User: The target is the toxin component of a toxin-antitoxin system from Actinomycetes, possibly just one domain. Where does my nanobody sit on it?

Target sequence: MIVDMPEEFFDYLDRLEAKVTAGDVHSIKVLAHVVAALADLAALEVPPTEDTPGLKRVRQSRRYQVWRTAHPYDPGVAVRVICWFPPNSDTVVVTLLAADKARMGDVFYSSVGPRADAAIDRWISETEGGTSDD

Starting nanobody: QVQLVETGGGLVQAGGSLRLSCAASGNEFDISAMGWYRQAPGKQRELVAAIWNGQRAAYADSVQGRFTISRDNAKNAVYLQMNSLTPEDTAVYFCNAFSTSRRPHEYDFIYWGQGTQVTVSS

The two are predicted to dock like this:
Amino acid sequence: MIVDMPEEFFDYLDRLEAKVTAGDVHSIKVLAHVVAALADLAALEVPPTEDTPGLKRVRQSRRYQVWRTAHPYDPGVAVRVICWFPPNSDTVVVTLLAADKARMGDVFYSSVGPRADAAIDRWISETEGGTSDD
Amino acid sequence: QVQLVETGGGLVQAGGSLRLSCAASGNEFDISAMGWYRQAPGKQRELVAAIWNGQRAAYADSVQGRFTISRDNAKNAVYLQMNSLTPEDTAVYFCNAFSTSRRPHEYDFIYWGQGTQVTVSS
């Protein structure tokens, strides 16, 4: 599948890479796991119809049904990518990243639905408002 | 579009060594990161090692000290020297590439190779 994201998420990746270039060891591991998660999404042939060991529905979804990556973590490194599968599309949209162990708990998931919905609305605006119908 | 070609996999006895190679072909851009990942039967894909343009490297704890990642920026190629191999290192090894010169909405910016089998026998 084609991996895409709102521009704000790409800006986050740029900042993370800047920390990696500066030699921050934690950021090096975080970025490697982010790249692996995005690459696993890109390797999908079709959108999921049910939970898999690597990709699970988010029960806290609201307007849009979103999914989370579920893959092994190193001690002290926790990465989860929240994504959406637009209907009738070969694109997967990355909406949120959780890369802080302290932020992976109940507080994160209580807000994930509204935050994912907002990121999806921004992505739709960026791809429809700035692009012709081609 | 970037194509990744992996070589160097095969069968080796425990305690042996292998060197994996991965070259990115294509004319489109700078690659900011390349890496090796592996998937054993019935397991999820895991990070082995990654390297960035600045020669910053990260390793999984299970391979630290035994494996060395290196990069030839002029060739957009990445190498994995694997020493002191054990049967637990048996997996399909995948190369990937990540480019920060890409803009969202236009191109794929993450690329996988097809993988190369590494089998370590006792």

Advisor: It sits on a mostly helical face and reaches the target's N-terminal strand. All structures and effects of substitutions here are inferred by computation, not measured. Numbering runs sequentially along each chain, without an antibody scheme. Each design is built on and compared with the current lead, initially your starting nanobody.

User: How does F to G at binder position 98, in CDR3, affect affinity?

Advisor: It has no discernible effect on predicted affinity, so the lead stands. F98 packs against target V35, which glycine only grazes. The pose shifts, and contacts gained elsewhere may compensate.

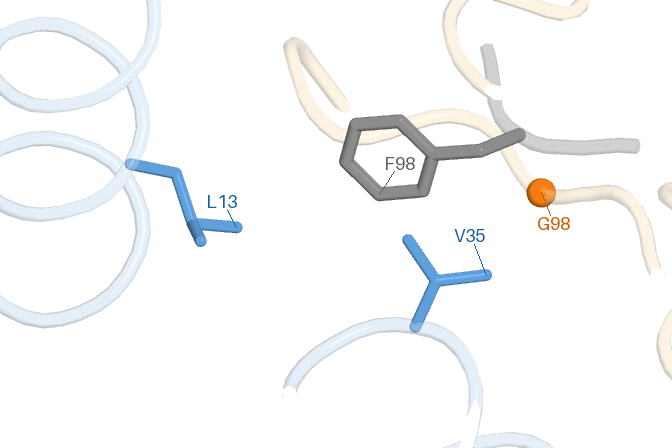
F to G at position 98 near target L13 and V35, with the old side chain gray, the new one orange and target residues blue. Dashes in these pictures mark polar contacts in a single prediction; the discussion ignores those that don't recur across predictions.

User: Predict how T to P at position 100 affects complex formation.

Advisor: It is predicted to be unaffected. Threonine only brushes target E17, and proline brushes F10 and E17, so little changes.

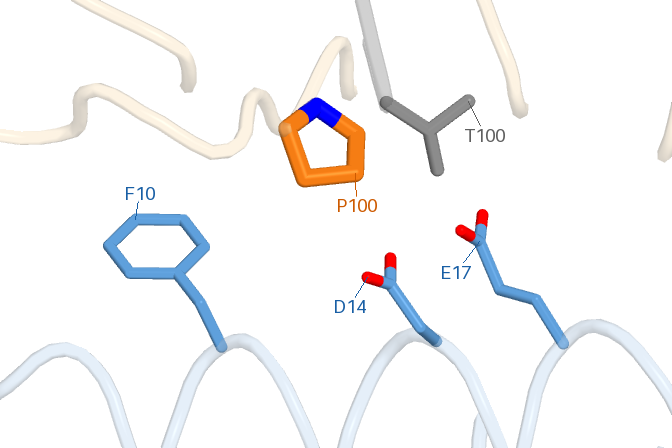
T to P at position 100, near target F10, D14 and E17.

User: Is binding diminished by I to V at position 110?

Advisor: No, predicted binding is enhanced, and this becomes the current lead. Both CDR3 side chains pack against target L38 and A39. The smaller valine may let the binder settle differently: its L47 and Y59 gain contacts with target K29, and its Y107 with D4, although some packing on F10 is lost.

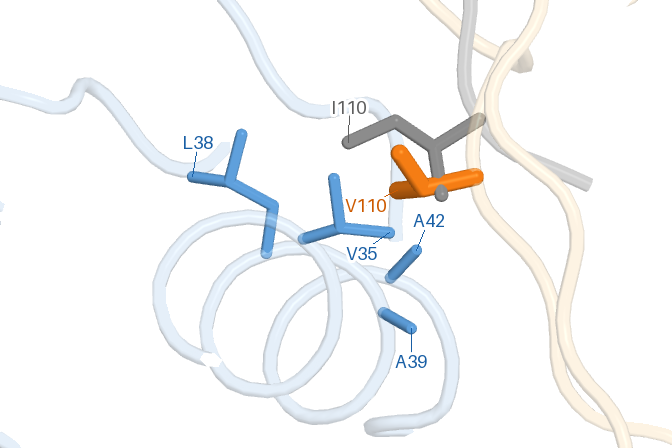
I to V at position 110, near target V35, L38, A39 and A42.

User: Does binding get worse or better with Y to E at position 107?

Advisor: Worse, according to the prediction, so the lead stays. Tyrosine lies against target V3 and D4, whereas glutamate just reaches I2. Binder L47 and W112 also lose contacts with target K29 and D40, leaving the cause uncertain.

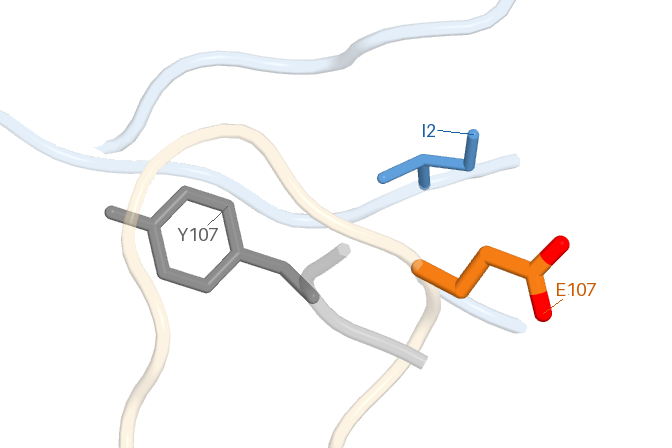
Y to E at position 107 near target I2, with the old binder laid onto the new pose.

User: Briefly: R to I at position 102 with Y to F at position 107, and binding?

Advisor: No predicted effect. Position 102 loses its salt bridge to target D14, and position 107 leaves the strand. New links from binder W52 to T21 and R103 to E7 may offset this.

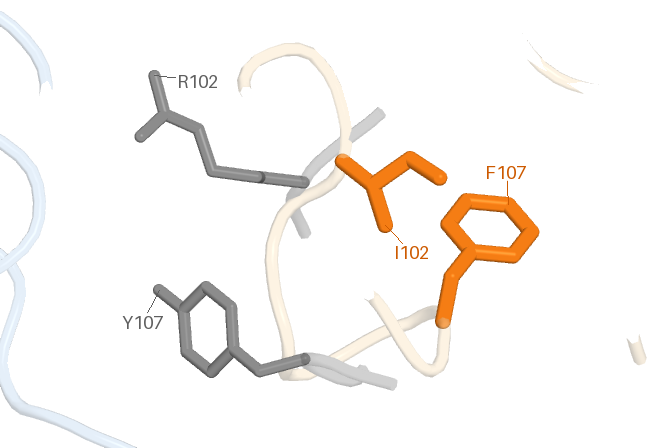
R to I at position 102 and Y to F at position 107, with the old binder laid onto the new pose.

User: Should I expect A to M at position 33 with Y to P at position 107 to boost binding?

Advisor: Yes, a boost is predicted, and both join the current lead. In CDR1, alanine makes no lasting contact, while the longer methionine reaches hydrophobic target L31 and A32. Proline gives up tyrosine's strand packing, and binder W52 gains a hydrogen bond to T21. This design alone cannot apportion the credit.

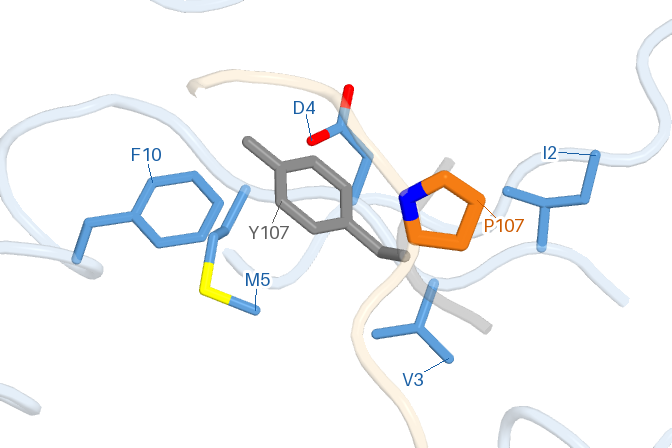
Y to P at position 107, near target I2, V3, D4, M5 and F10.

User: Evaluate the effect of P to E at position 107 on affinity.

Advisor: Predicted affinity hardly moves. Proline only skims target I2, and glutamate has no stable contact. Since E107 fares poorly alongside A33 but matches the improved lead alongside M33, methionine probably drives the previous gain.

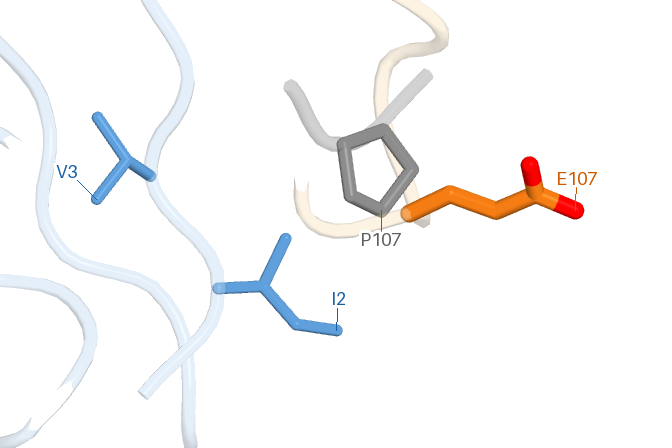
P to E at position 107, near target I2 and V3.

User: What does R to G at position 103 do to complex formation?

Advisor: It is predicted to leave it unaffected. Both residues scarcely meet target F10. Binder R102 loses its salt bridge to D14, while H105 gains a hydrogen bond to the backbone of M5.

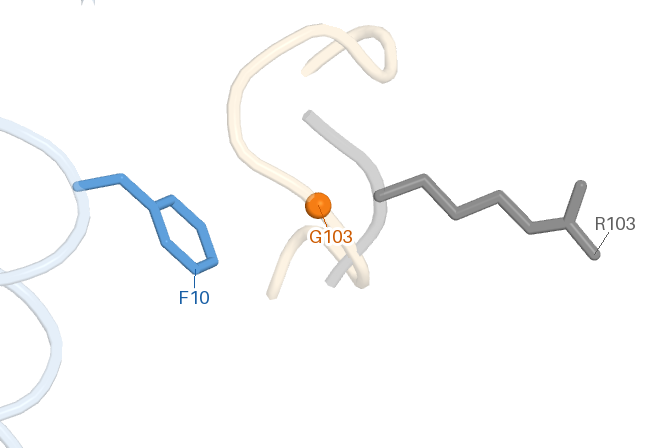
R to G at position 103, near target F10.

User: Is binding diminished by H to G at position 105?

Advisor: No, it is undiminished in the prediction. Histidine hydrogen-bonds to target D4 and E126 and rests against T127. Glycine instead makes a backbone hydrogen bond with V3, which needs no side chain and may compensate.

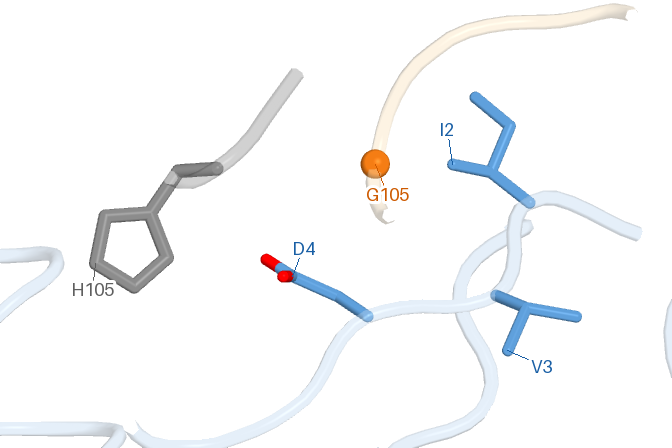
H to G at position 105 near target I2, V3 and D4, with the old binder laid onto the new pose.

User: Is binding worse or better with M to L at position 33 plus F to I at position 98?

Advisor: Much worse, the prediction says, so neither is kept. Leucine still meets target L31 and A32, and isoleucine still meets V35. Binder L47 loses its packing on K29, but the contacts hardly explain so large a drop.

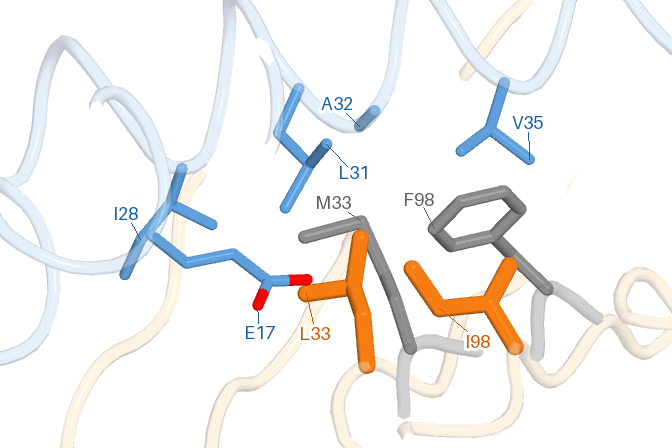
M to L at position 33 and F to I at position 98, near target L31, A32 and V35.

User: Briefly: Y to F at position 59, and binding?

Advisor: No effect is expected. This CDR2 residue hydrogen-bonds to target K29 through its backbone, which removing the hydroxyl leaves intact.

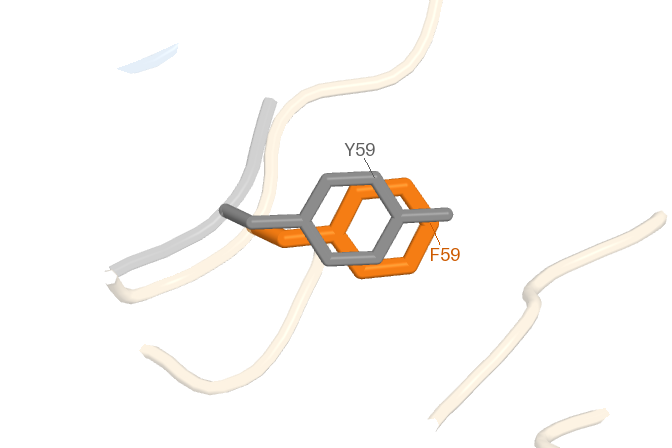
Y to F at position 59, with no target residue close enough to draw.

User: Should I expect F to I at position 98 alone to boost binding?

Advisor: No, expect a steep decline, so the lead stands. Isoleucine suffices for a large predicted loss without L33. It keeps the contact with target V35, but binder R45, L47 and W52 lose links to D40, K29 and T21. As glycine is tolerated earlier, the problem may be isoleucine's branching near the backbone rather than the missing ring.

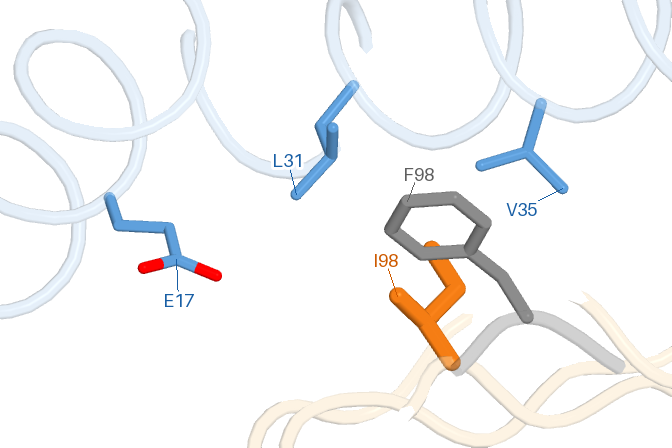
F to I at position 98, near target E17, L31 and V35.

User: Evaluate Y to F at position 59 together with P to K at position 104.

Advisor: There is no discernible change in predicted affinity. F59 keeps the backbone bond to target K29. Lysine loses proline's packing on E7, and binder H105 lets go of D4, suggesting that these loop contacts are dispensable.

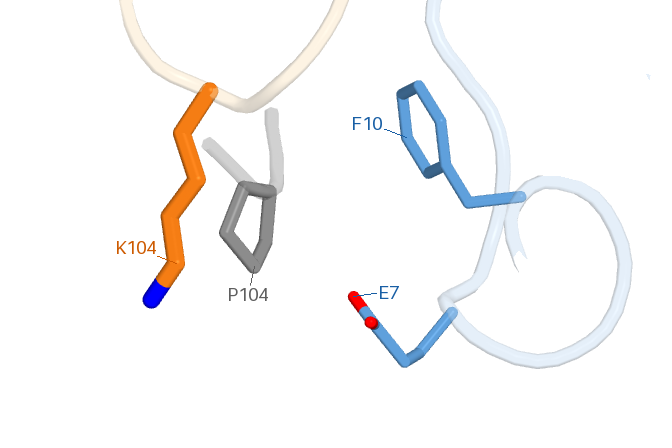
P to K at position 104, near target E7 and F10.

User: Predict the outcome of F to K at position 98 with R to P at position 102.

Advisor: Complex formation is predicted to be unaffected. Lysine keeps the packing on target V35 and adds a salt bridge to E17, while proline forfeits arginine's bridges to D14 and E17. These changes may cancel.

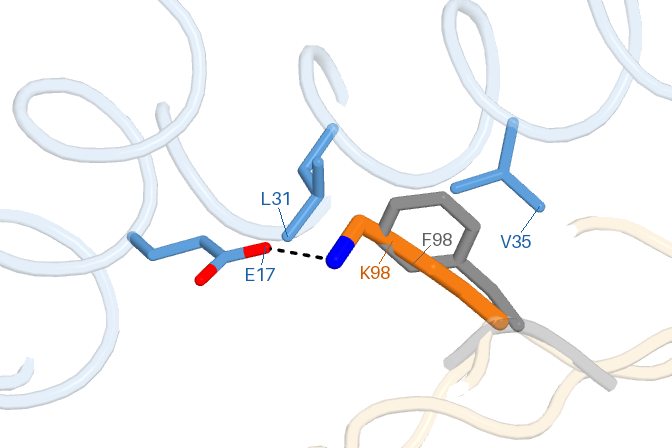
F to K at position 98, near target E17, L31 and V35.

User: Is binding diminished by F to R at position 98?

Advisor: No, predicted binding holds level. Arginine packs on target V35 as phenylalanine does, and bridges to E17 without a net gain. Like lysine, it is unbranched near the backbone, which fits the proposed problem with isoleucine.

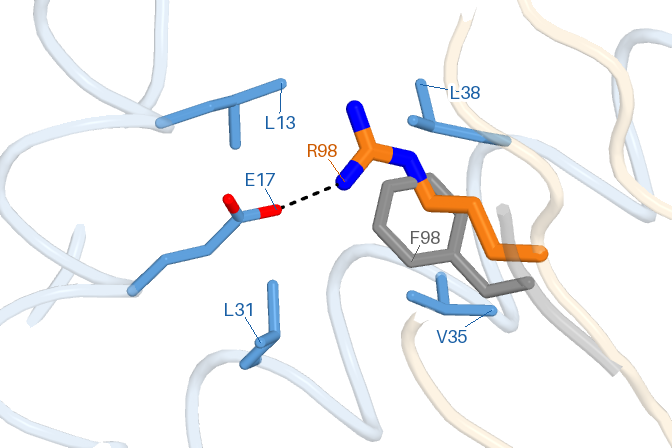
F to R at position 98, near target L13, E17, L31, V35 and L38.

User: Does S to P at position 101 make binding worse or better?

Advisor: Better, by the prediction, and this becomes the current lead. Serine has no consistent contact, whereas proline nestles against target M5, F10 and L13. Its nonpolar ring suits that hydrophobic patch and may also stiffen CDR3. Binder T100 gains packing on E17 too.

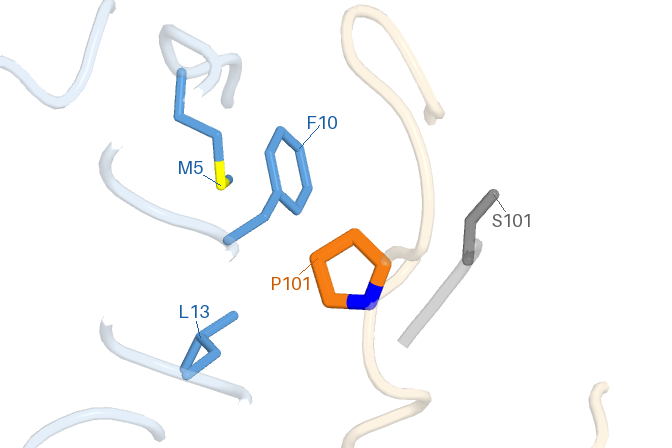
S to P at position 101, near target M5, F10 and L13.

User: Briefly: R to K at position 103, and binding?

Advisor: No computed effect. Arginine only grazes target F10, while lysine keeps the positive charge and rests against D134, at the chain's end.

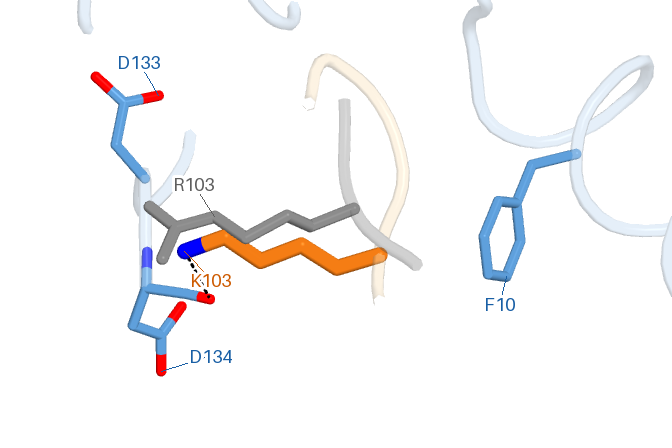
R to K at position 103, near target F10, D133 and D134.

User: Should I expect W to F at position 52 to boost binding?

Advisor: No, expect no change. Phenylalanine keeps this CDR2 position's packing on target E17, V20 and L31 but loses tryptophan's hydrogen bond to T21, so that bond appears optional.

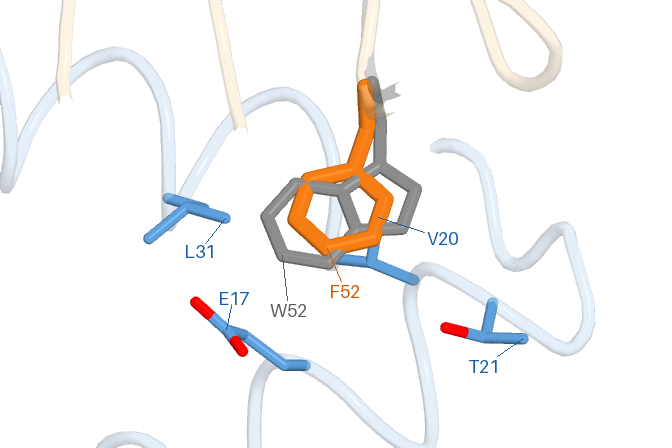
W to F at position 52, near target E17, V20, T21 and L31.

User: Which design is best overall, and what does this target want?

Advisor: The best carries A to M at position 33, S to P at position 101, Y to P at position 107 and I to V at position 110. Its predicted binding is far better than the start's, with a confidently modelled interface.

Final nanobody: QVQLVETGGGLVQAGGSLRLSCAASGNEFDISMMGWYRQAPGKQRELVAAIWNGQRAAYADSVQGRFTISRDNAKNAVYLQMNSLTPEDTAVYFCNAFSTPRRPHEPDFVYWGQGTQVTVSS

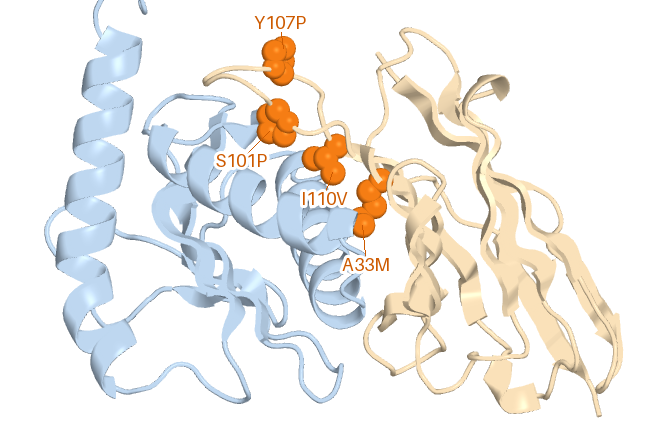
The final complex, with the target pale blue, the binder pale orange and side chains that differ from the start as orange spheres.

The predictions favor well-fitted nonpolar side chains at three binder positions: methionine at 33 against target L31 and A32, proline at 101 against M5, F10 and L13, and valine at 110 against L38 and A39. Either aromatic tried at 52 covers V20 and L31. Around these, binder Y37, L47 and W112 lie along the target helix, while R45 and D61 pair with target D40 and K29, though none of these framework residues is varied.

Binder positions 102 to 105 tolerate the changes tried, and new salt bridges to target E17 bring no predicted gain. Position 98 accepts phenylalanine, lysine or arginine against V35, and even glycine with a shifted pose. The predictions argue strongly against isoleucine there, and against glutamate at 107 while position 33 is still alanine.